# Side-chain changes in a helical minibinder against a RimI-like enzyme

The binder covers a surface where proline-rich loops lie beside a helix bearing histidine, leucine and glutamate side chains. This surface belongs to the target, a ribosomal protein S18 acetylase RimI-like enzyme from Actinomycetes.

Target sequence: MSKQASFTIEPEPIDTPDAQRALDAYVAELDRRFPNGFDTSRAAPPAKTDFVPPNGVFLVVRDEGRVLGCGALRTEPHGIGEIRRMWIAPELRGRGAGRALLRELEEHATELGCDRVRLDTASELREARALYESAGYREIPAYNDNEYARHWYEKALA

Starting binder, 82 residues: NDAADAAFVRWNDLFRETMKESYRANLRYYLALLRSGDDDDEDAIRDAANRLVQLLKKYAKYTRQMGEKYARILRRQRRRRQ

Computed backbone of the complex, before any changes:
Amino acid sequence: MSKQASFTIEPEPIDTPDAQRALDAYVAELDRRFPNGFDTSRAAPPAKTDFVPPNGVFLVVRDEGRVLGCGALRTEPHGIGEIRRMWIAPELRGRGAGRALLRELEEHATELGCDRVRLDTASELREARALYESAGYREIPAYNDNEYARHWYEKALA
Amino acid sequence: NDAADAAFVRWNDLFRETMKESYRANLRYYLALLRSGDDDDEDAIRDAANRLVQLLKKYAKYTRQMGEKYARILRRQRRRRQ
Repeated sequence: MSKQASFTIEPEPIDTPDAQRALDAYVAELDRRFPNGFDTSRAAPPAKTDFVPPNGVFLVVRDEGRVLGCGALRTEPHGIGEIRRMWIAPELRGRGAGRALLRELEEHATELGCDRVRLDTASELREARALYESAGYREIPAYNDNEYARHWYEKALA
Repeated sequence: NDAADAAFVRWNDLFRETMKESYRANLRYYLALLRSGDDDDEDAIRDAANRLVQLLKKYAKYTRQMGEKYARILRRQRRRRQ
């Protein structure tokens, strides 16, 4: 009944123009925040099917037709879901969109058979770290060699 | 809007194809275990059968959700023509 929460979070192919605009905004924000920029030239492009069930999901956040966020989940062996590429536009910050997106990714992870989710983040991204810790994520030892990551988190799914 | 609707239709095509390929691969593995006849394969056979069941459950759940959304898209398109 509230008139406030109008944004939507829905699955979408990673290669649509709207998905790519969200991913470009994610990259631009990291490039701006990191002291030496954010270089994506070494990463292999994902296959389109990497973020489609049963392999994963890519979610787009929209408000009144405008693309204002995204997040990706990929399944890994041993019941693990890896969350990556989370981004929320400044217009939606402080309105619960980041927590809602994280919850949606976790629900998809459960439906895909994961019993826990993992993610990494950088020291520069204090807001993201605060979100994860408040949402019940716990810091764990590094599980990848991402050169930009300084913190790794995991949450058990019920 | 038309762009979100087009993205959904395309997502649904990718979803169906990906689920079919995953099911086929897991079915081939399961049938190979059955053909081997090795008694030491009992746990592997059970695990492979369970994986097939879980894939079918995932397919059914997403198919129901997608059908409901597809019906909403068709109703919206009908209203725009009227």

The binder's first helix lies across the target's Pro11 to Pro13 and Val52 to Pro54, while its second reaches the target helix at His108, Glu111 and Leu112. All structures and binding effects here are computed rather than measured, and may be mistaken. Each variant is made from the running best, initially the starting design, and compared with it.

## W11N

What W11N produces is far weaker predicted binding. Trp11, on the binder's first helix, rests against the target's Pro11, Glu12, Pro13 and Pro53, whereas the asparagine variant cannot be placed reliably. Aromatic rings stack well on prolines, and a small amide probably cannot replace that broad surface.

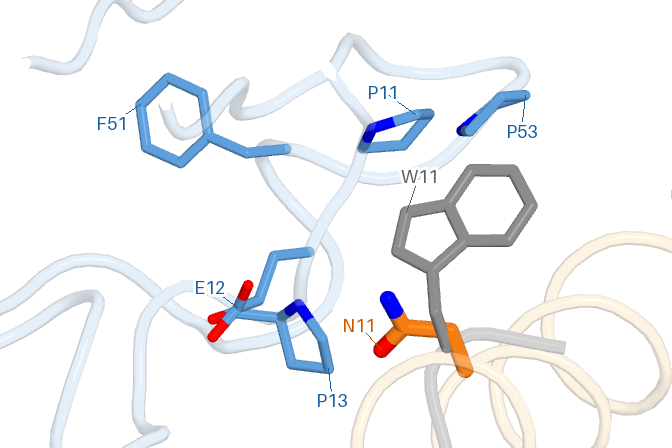
W11N laid onto the earlier pose, with the old side chain gray, the new one orange and the target's Pro11, Glu12, Pro13 and Pro53 blue. Throughout, dashed lines are the polar contacts of just the one model drawn; the text goes by what most predictions agree on, which may be fewer bonds.

## N1H

N1H is predicted to render the binder less potent than the running best. Asn1, at the binder's tip, only grazes the target's Gly65, and with histidine the binding arrangement becomes uncertain. So marginal a contact does not explain the loss.

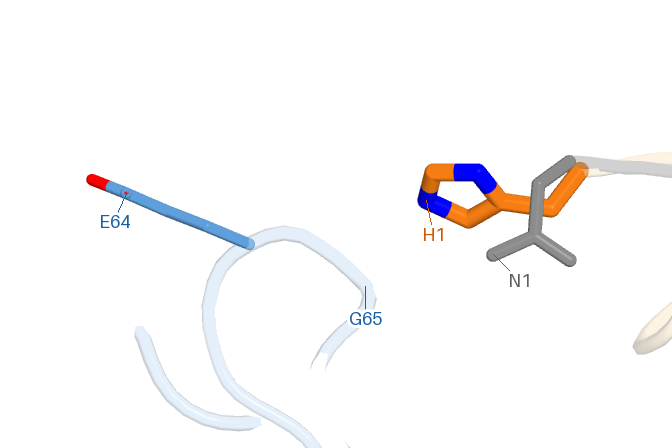
N1H, with the target's Glu64 and Gly65.

## R10A

Consider R10A, which worsens modelled binding. Arg10, on the binder's first helix, lies against the target's Pro13 and forms a salt bridge with its Asp15, although the target's like-charged Lys48 is close. Alanine offers neither reach nor charge, which may be why this variant finds no dependable placement.

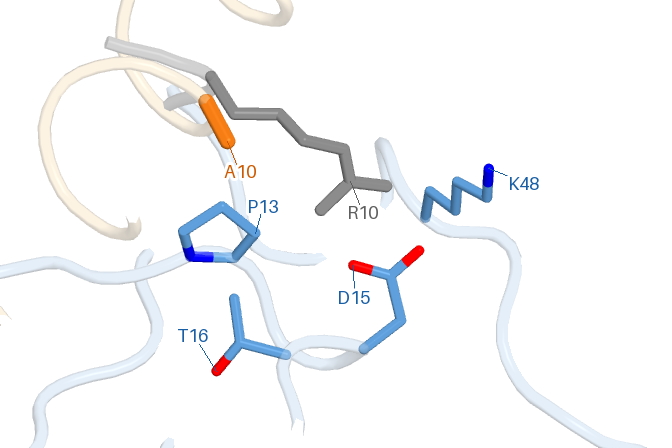
R10A laid onto the earlier pose, with the target's Pro13, Asp15 and Lys48.

## K61G+K69T

Versus the running best, K61G+K69T is predicted to bind worse. On the binder's second helix, Lys61 leans on the target's Glu111 and Lys69 pairs with the target's Glu10; the variant's contacts are uncertain. Glycine may loosen the helix, and threonine cannot form a salt bridge, but their effects are not separable here.

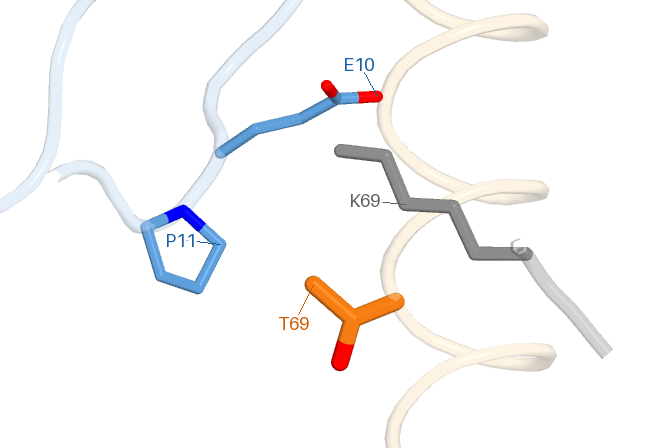
K69T laid onto the earlier pose, with the target's Glu10 and Pro11.

## W11V+L55W

For target binding, W11V+L55W is computed to be unfavorable. It removes the binder's Trp11 ring and enlarges its Leu55, which touches the target's Pro54, and no trustworthy complex results. Lost proline packing would agree with W11N, although crowding at binder position 55 could also contribute.

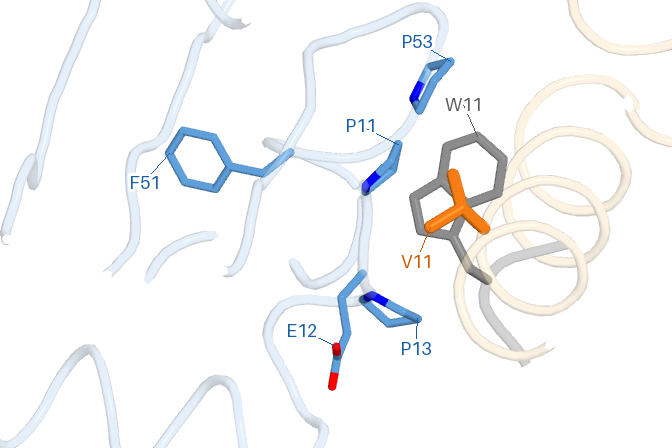
W11V, with the target's Pro11, Glu12, Pro13 and Pro53.

## R10Y

What R10Y yields is much weaker predicted binding. A rigid, neutral ring replaces the flexible binder arginine that reaches the target's Pro13 and Asp15, leaving the pose unresolved. Since alanine also removes the charge but costs less, the ring's bulk may be an added burden.

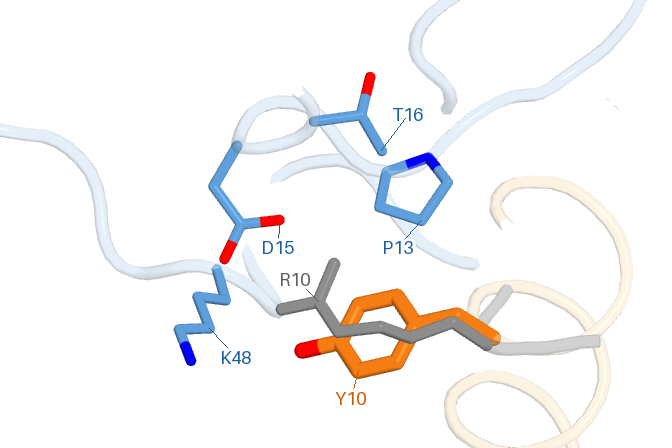
R10Y laid onto the earlier pose, with the target's Pro13, Asp15 and Lys48.

## S22D+K58R

S22D+K58R is expected to make the binder less potent. The binder's Ser22 sits against the target's Pro54, while its Lys58 touches the target's Leu112 and hydrogen-bonds to that residue's backbone. The variant has no well-defined position. A carboxylate beside a nonpolar proline could be costly, as could arginine's larger head, but neither is tested alone.

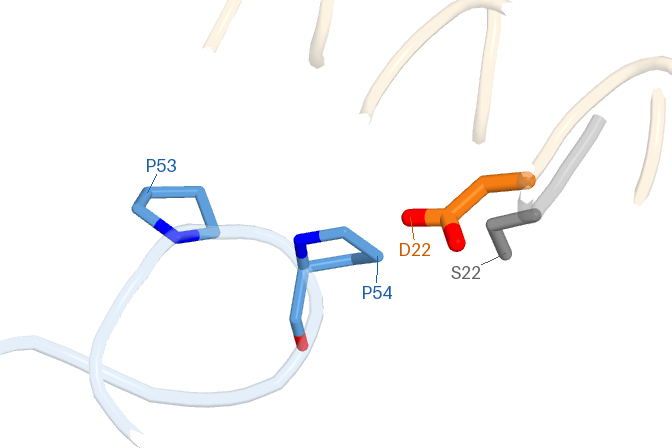
S22D laid onto the earlier pose, with the target's Pro53 and Pro54.

## K61Y

Consider K61Y, which greatly improves predicted binding. Like the lysine, the binder's Tyr61 lies against the target's Glu111, and elsewhere the binder's Asn1 gains a hydrogen bond to the backbone of the target's Gly65. A ring may offer a broader, less mobile packing surface, though the contacts hardly explain so large a gain. This variant becomes the running best.

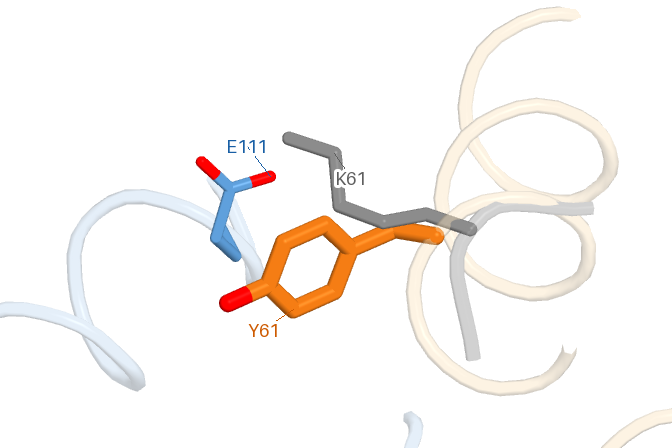
K61Y, with the target's Glu111.

## K58T+Q65R

Versus the running best, K58T+Q65R is modelled to bind far better. On the binder's second helix, Thr58 hydrogen-bonds to the target backbone at Glu111, where lysine used Leu112. The binder's Arg65 forms a salt bridge with the target's Glu104, whereas glutamine had no lasting partner.

The binder's Gln54 also engages, bonding to the same Glu111 backbone and touching the target's Leu112 and Gly113, although the binder's Tyr62 loses contact with Leu112. The shorter threonine may let the helices settle together while arginine complements the acidic surface. Neither can be credited alone, and both are carried forward.

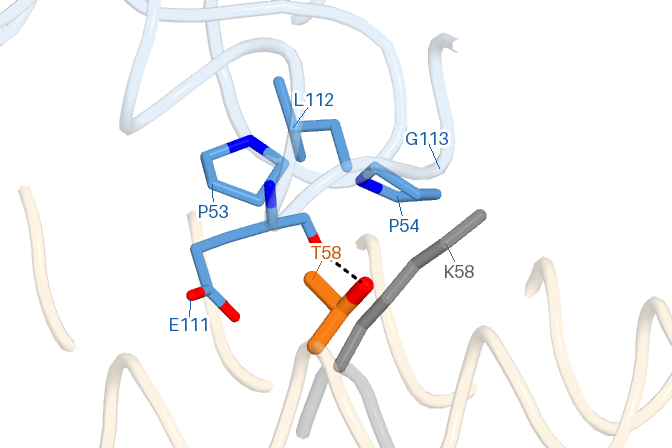
K58T, with the target's Pro54, Glu111, Leu112 and Gly113.

## T58F

Toward the target, the predicted effect of T58F is unfavorable. The binder's Phe58 touches the target's Pro54, Glu111 and Leu112, and its Tyr62 regains Leu112. However, threonine's hydrogen bond disappears, along with the bond and packing made by the binder's Gln54. The ring seems to displace interactions worth more than those it adds.

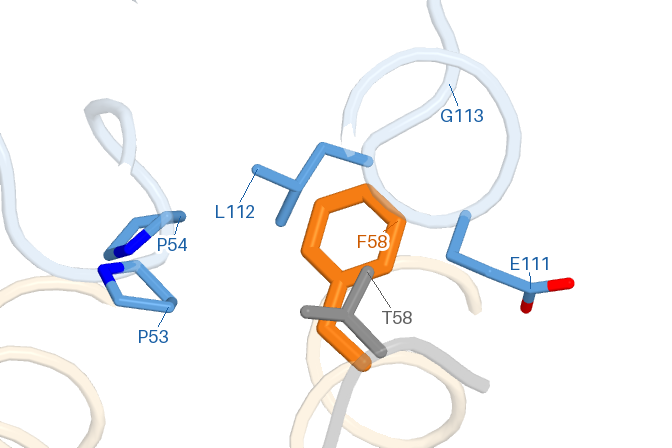
T58F, with the target's Pro54, Glu111 and Leu112.

## K69Q+Q82R

What K69Q+Q82R produces is essentially unaltered predicted binding. In the running best, the binder's Lys69 only brushes the target's Glu10, and glutamine does likewise. The binder's terminal residue 82 makes no persistent contact in either form, so little appears to be at stake. Neither change is kept.

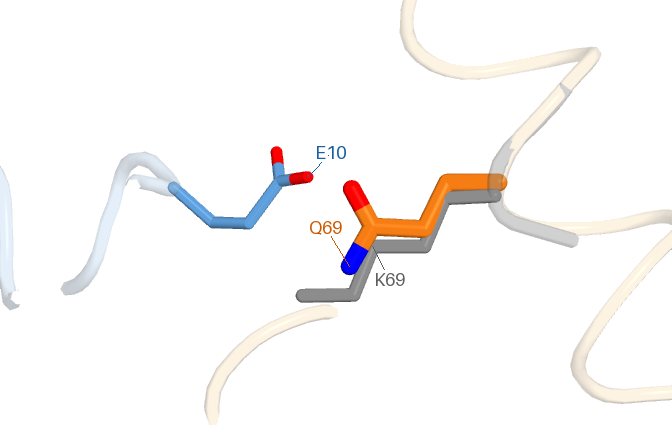
K69Q, with the target's Glu10.

## K69R

K69R is predicted to leave the binder about equally potent. The binder's Arg69 meets the target's Glu10 more fully than lysine and hydrogen-bonds to the target backbone at Pro11, but it also approaches the target's Arg62. Repulsion may cancel the added contacts, and the lysine stays.

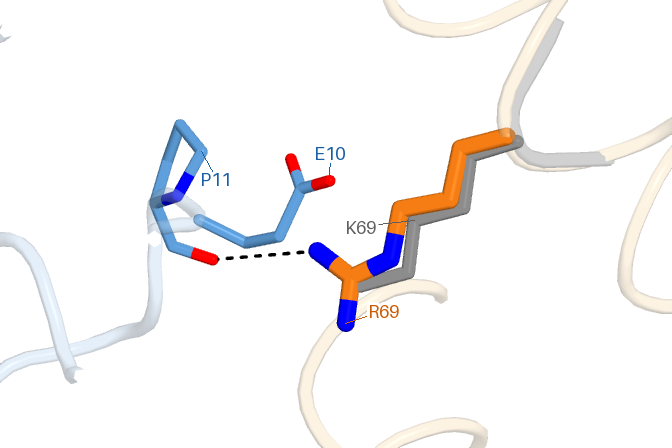
K69R, with the target's Glu10 and Pro11.

## T58W

Consider T58W, which sharply worsens computed binding. The binder's Trp58 keeps the backbone hydrogen bond to the target's Glu111 and presses against the target's Pro54, Glu111 and Leu112. Yet the binder's Gln54 loses its Glu111 bond and Leu112 contact, and its Met19 leaves the target's Pro53. As with phenylalanine, bulk here appears to disturb neighboring interactions.

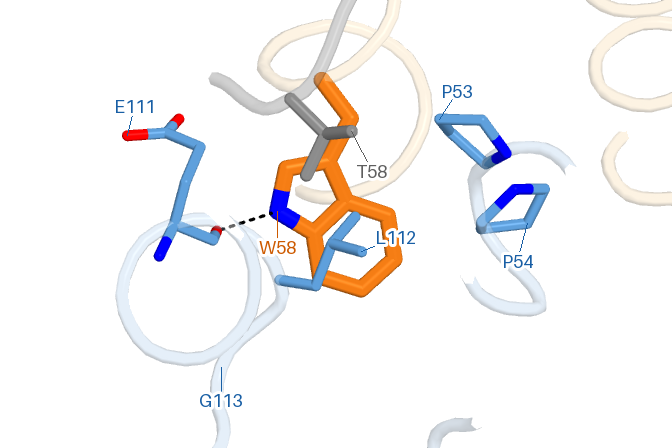
T58W, with the target's Pro53, Pro54, Glu111 and Leu112.

## R10H+Q54K

Against the running best, R10H+Q54K is expected to bind worse. The binder's His10 touches the target's Pro13 and Asp15, with a hydrogen bond to Asp15 replacing the salt bridge. The binder's Lys54 merely skims the target's Gly113, giving up glutamine's backbone bond and packing, and its Arg65 parts from the target's Glu104. The losses along the target helix may matter most, but the pairing leaves this open.

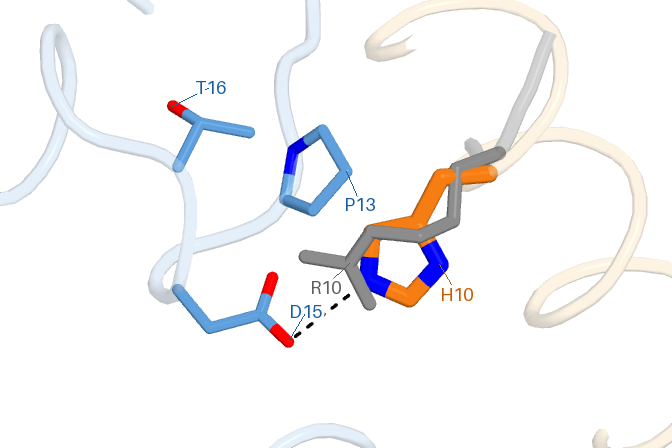
R10H, with the target's Pro13, Asp15 and Thr16.

## M66Y

For binding to the target, M66Y is computed to be favorable. Met66, on the binder's second helix, touches the target's Pro11; tyrosine keeps that contact and also reaches the target's His108. The binder's Tyr61 and Tyr62 gain packing against the target's Glu107 and Leu112, respectively. The ring plausibly helps by spanning separate parts of the site, and the change joins the running best.

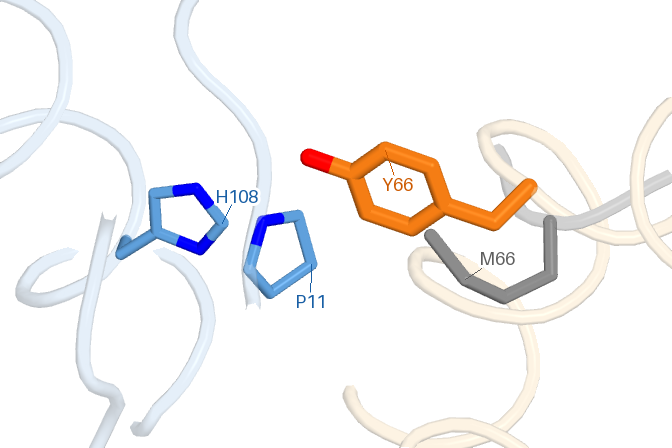
M66Y, with the target's Pro11 and His108.

## R10N

What R10N gives is roughly unchanged predicted binding. The binder's Asn10 still rests on the target's Pro13 but lacks the salt bridge to the target's Asp15. That bridge therefore seems dispensable in this design. Asparagine may fit better than alanine or tyrosine, or the remodelled interface may be more tolerant than the starting one. Arginine is retained.

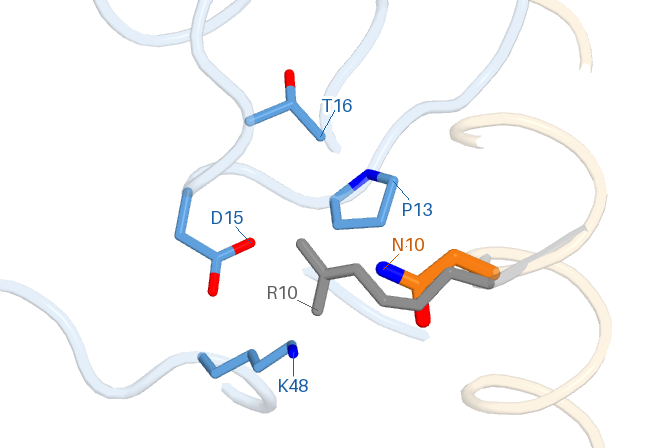
R10N, with the target's Pro13, Asp15 and Lys48.

## W11K

W11K is predicted to render the binder far less potent. The binder's Lys11 holds on to the target's Pro13 but loses its Pro11, Glu12 and Pro53. The binder's Ala7, Arg10 and Tyr61 also lose packing against the target's Glu12, Pro13 and Glu107, respectively, although its Thr58 gains the target's Pro54. These scattered losses suggest that tryptophan helps seat the whole binder, and it stays.

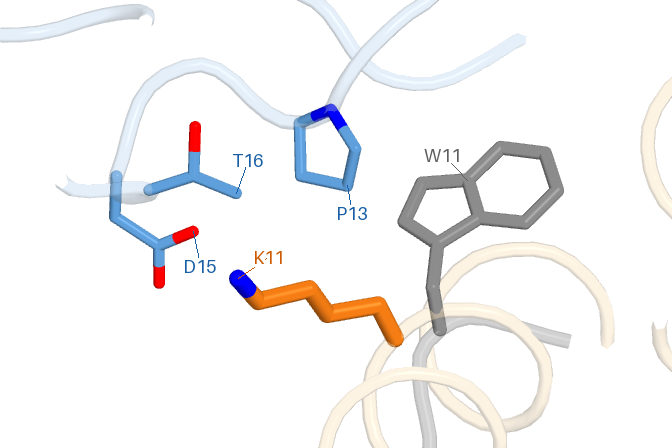
W11K, with the old binder laid onto the new pose beside the target's Pro13, Asp15 and Thr16.

## The resulting design

The best design overall carries K58T+K61Y+Q65R+M66Y and is predicted to bind far better than the start.

Its sequence: NDAADAAFVRWNDLFRETMKESYRANLRYYLALLRSGDDDDEDAIRDAANRLVQLLKTYAYYTRRYGEKYARILRRQRRRRQ

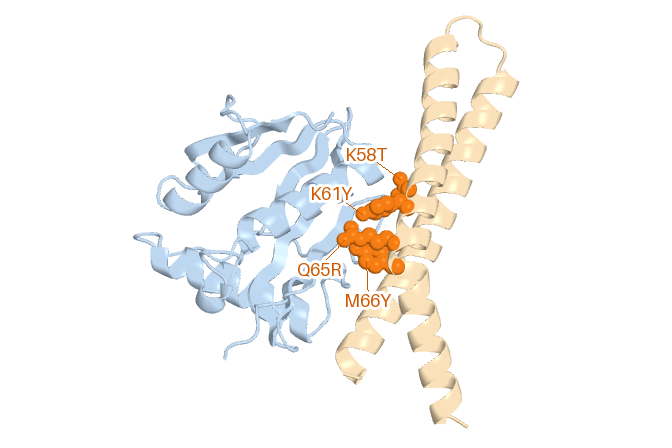
The whole final complex, with the target pale blue, the binder pale orange and the side chains of K58T+K61Y+Q65R+M66Y as orange spheres.

Over the target's prolines, the predictions favor broad, largely nonpolar packing. Tryptophan at binder position 11 is the clearest preference, since every variant replacing it fares worse. The binder's Leu14, Phe15, Thr18, Met19, Ser22 and Leu55 extend this cover, and its Tyr62 links the target's Pro53 to His108 and Leu112, although none is varied alone.

Along the target helix, the predictions favor tyrosines at binder positions 61 and 66, together with a set of polar binder residues: Gln54 and a compact Thr58 bonding to the backbone of the target's Glu111, and Arg65 pairing with the target's Glu104 and Glu107. In the final complex, the binder's Tyr61 also hydrogen-bonds to that Glu107.

Charge appears less important at binder position 69, which accepts lysine, arginine or glutamine, and at position 10, where asparagine matches arginine in the final design. The predictions argue against alanine or tyrosine at binder position 10, against giving up the ring at 11, and against large aromatic side chains at 58, where added contacts come at the expense of neighboring ones.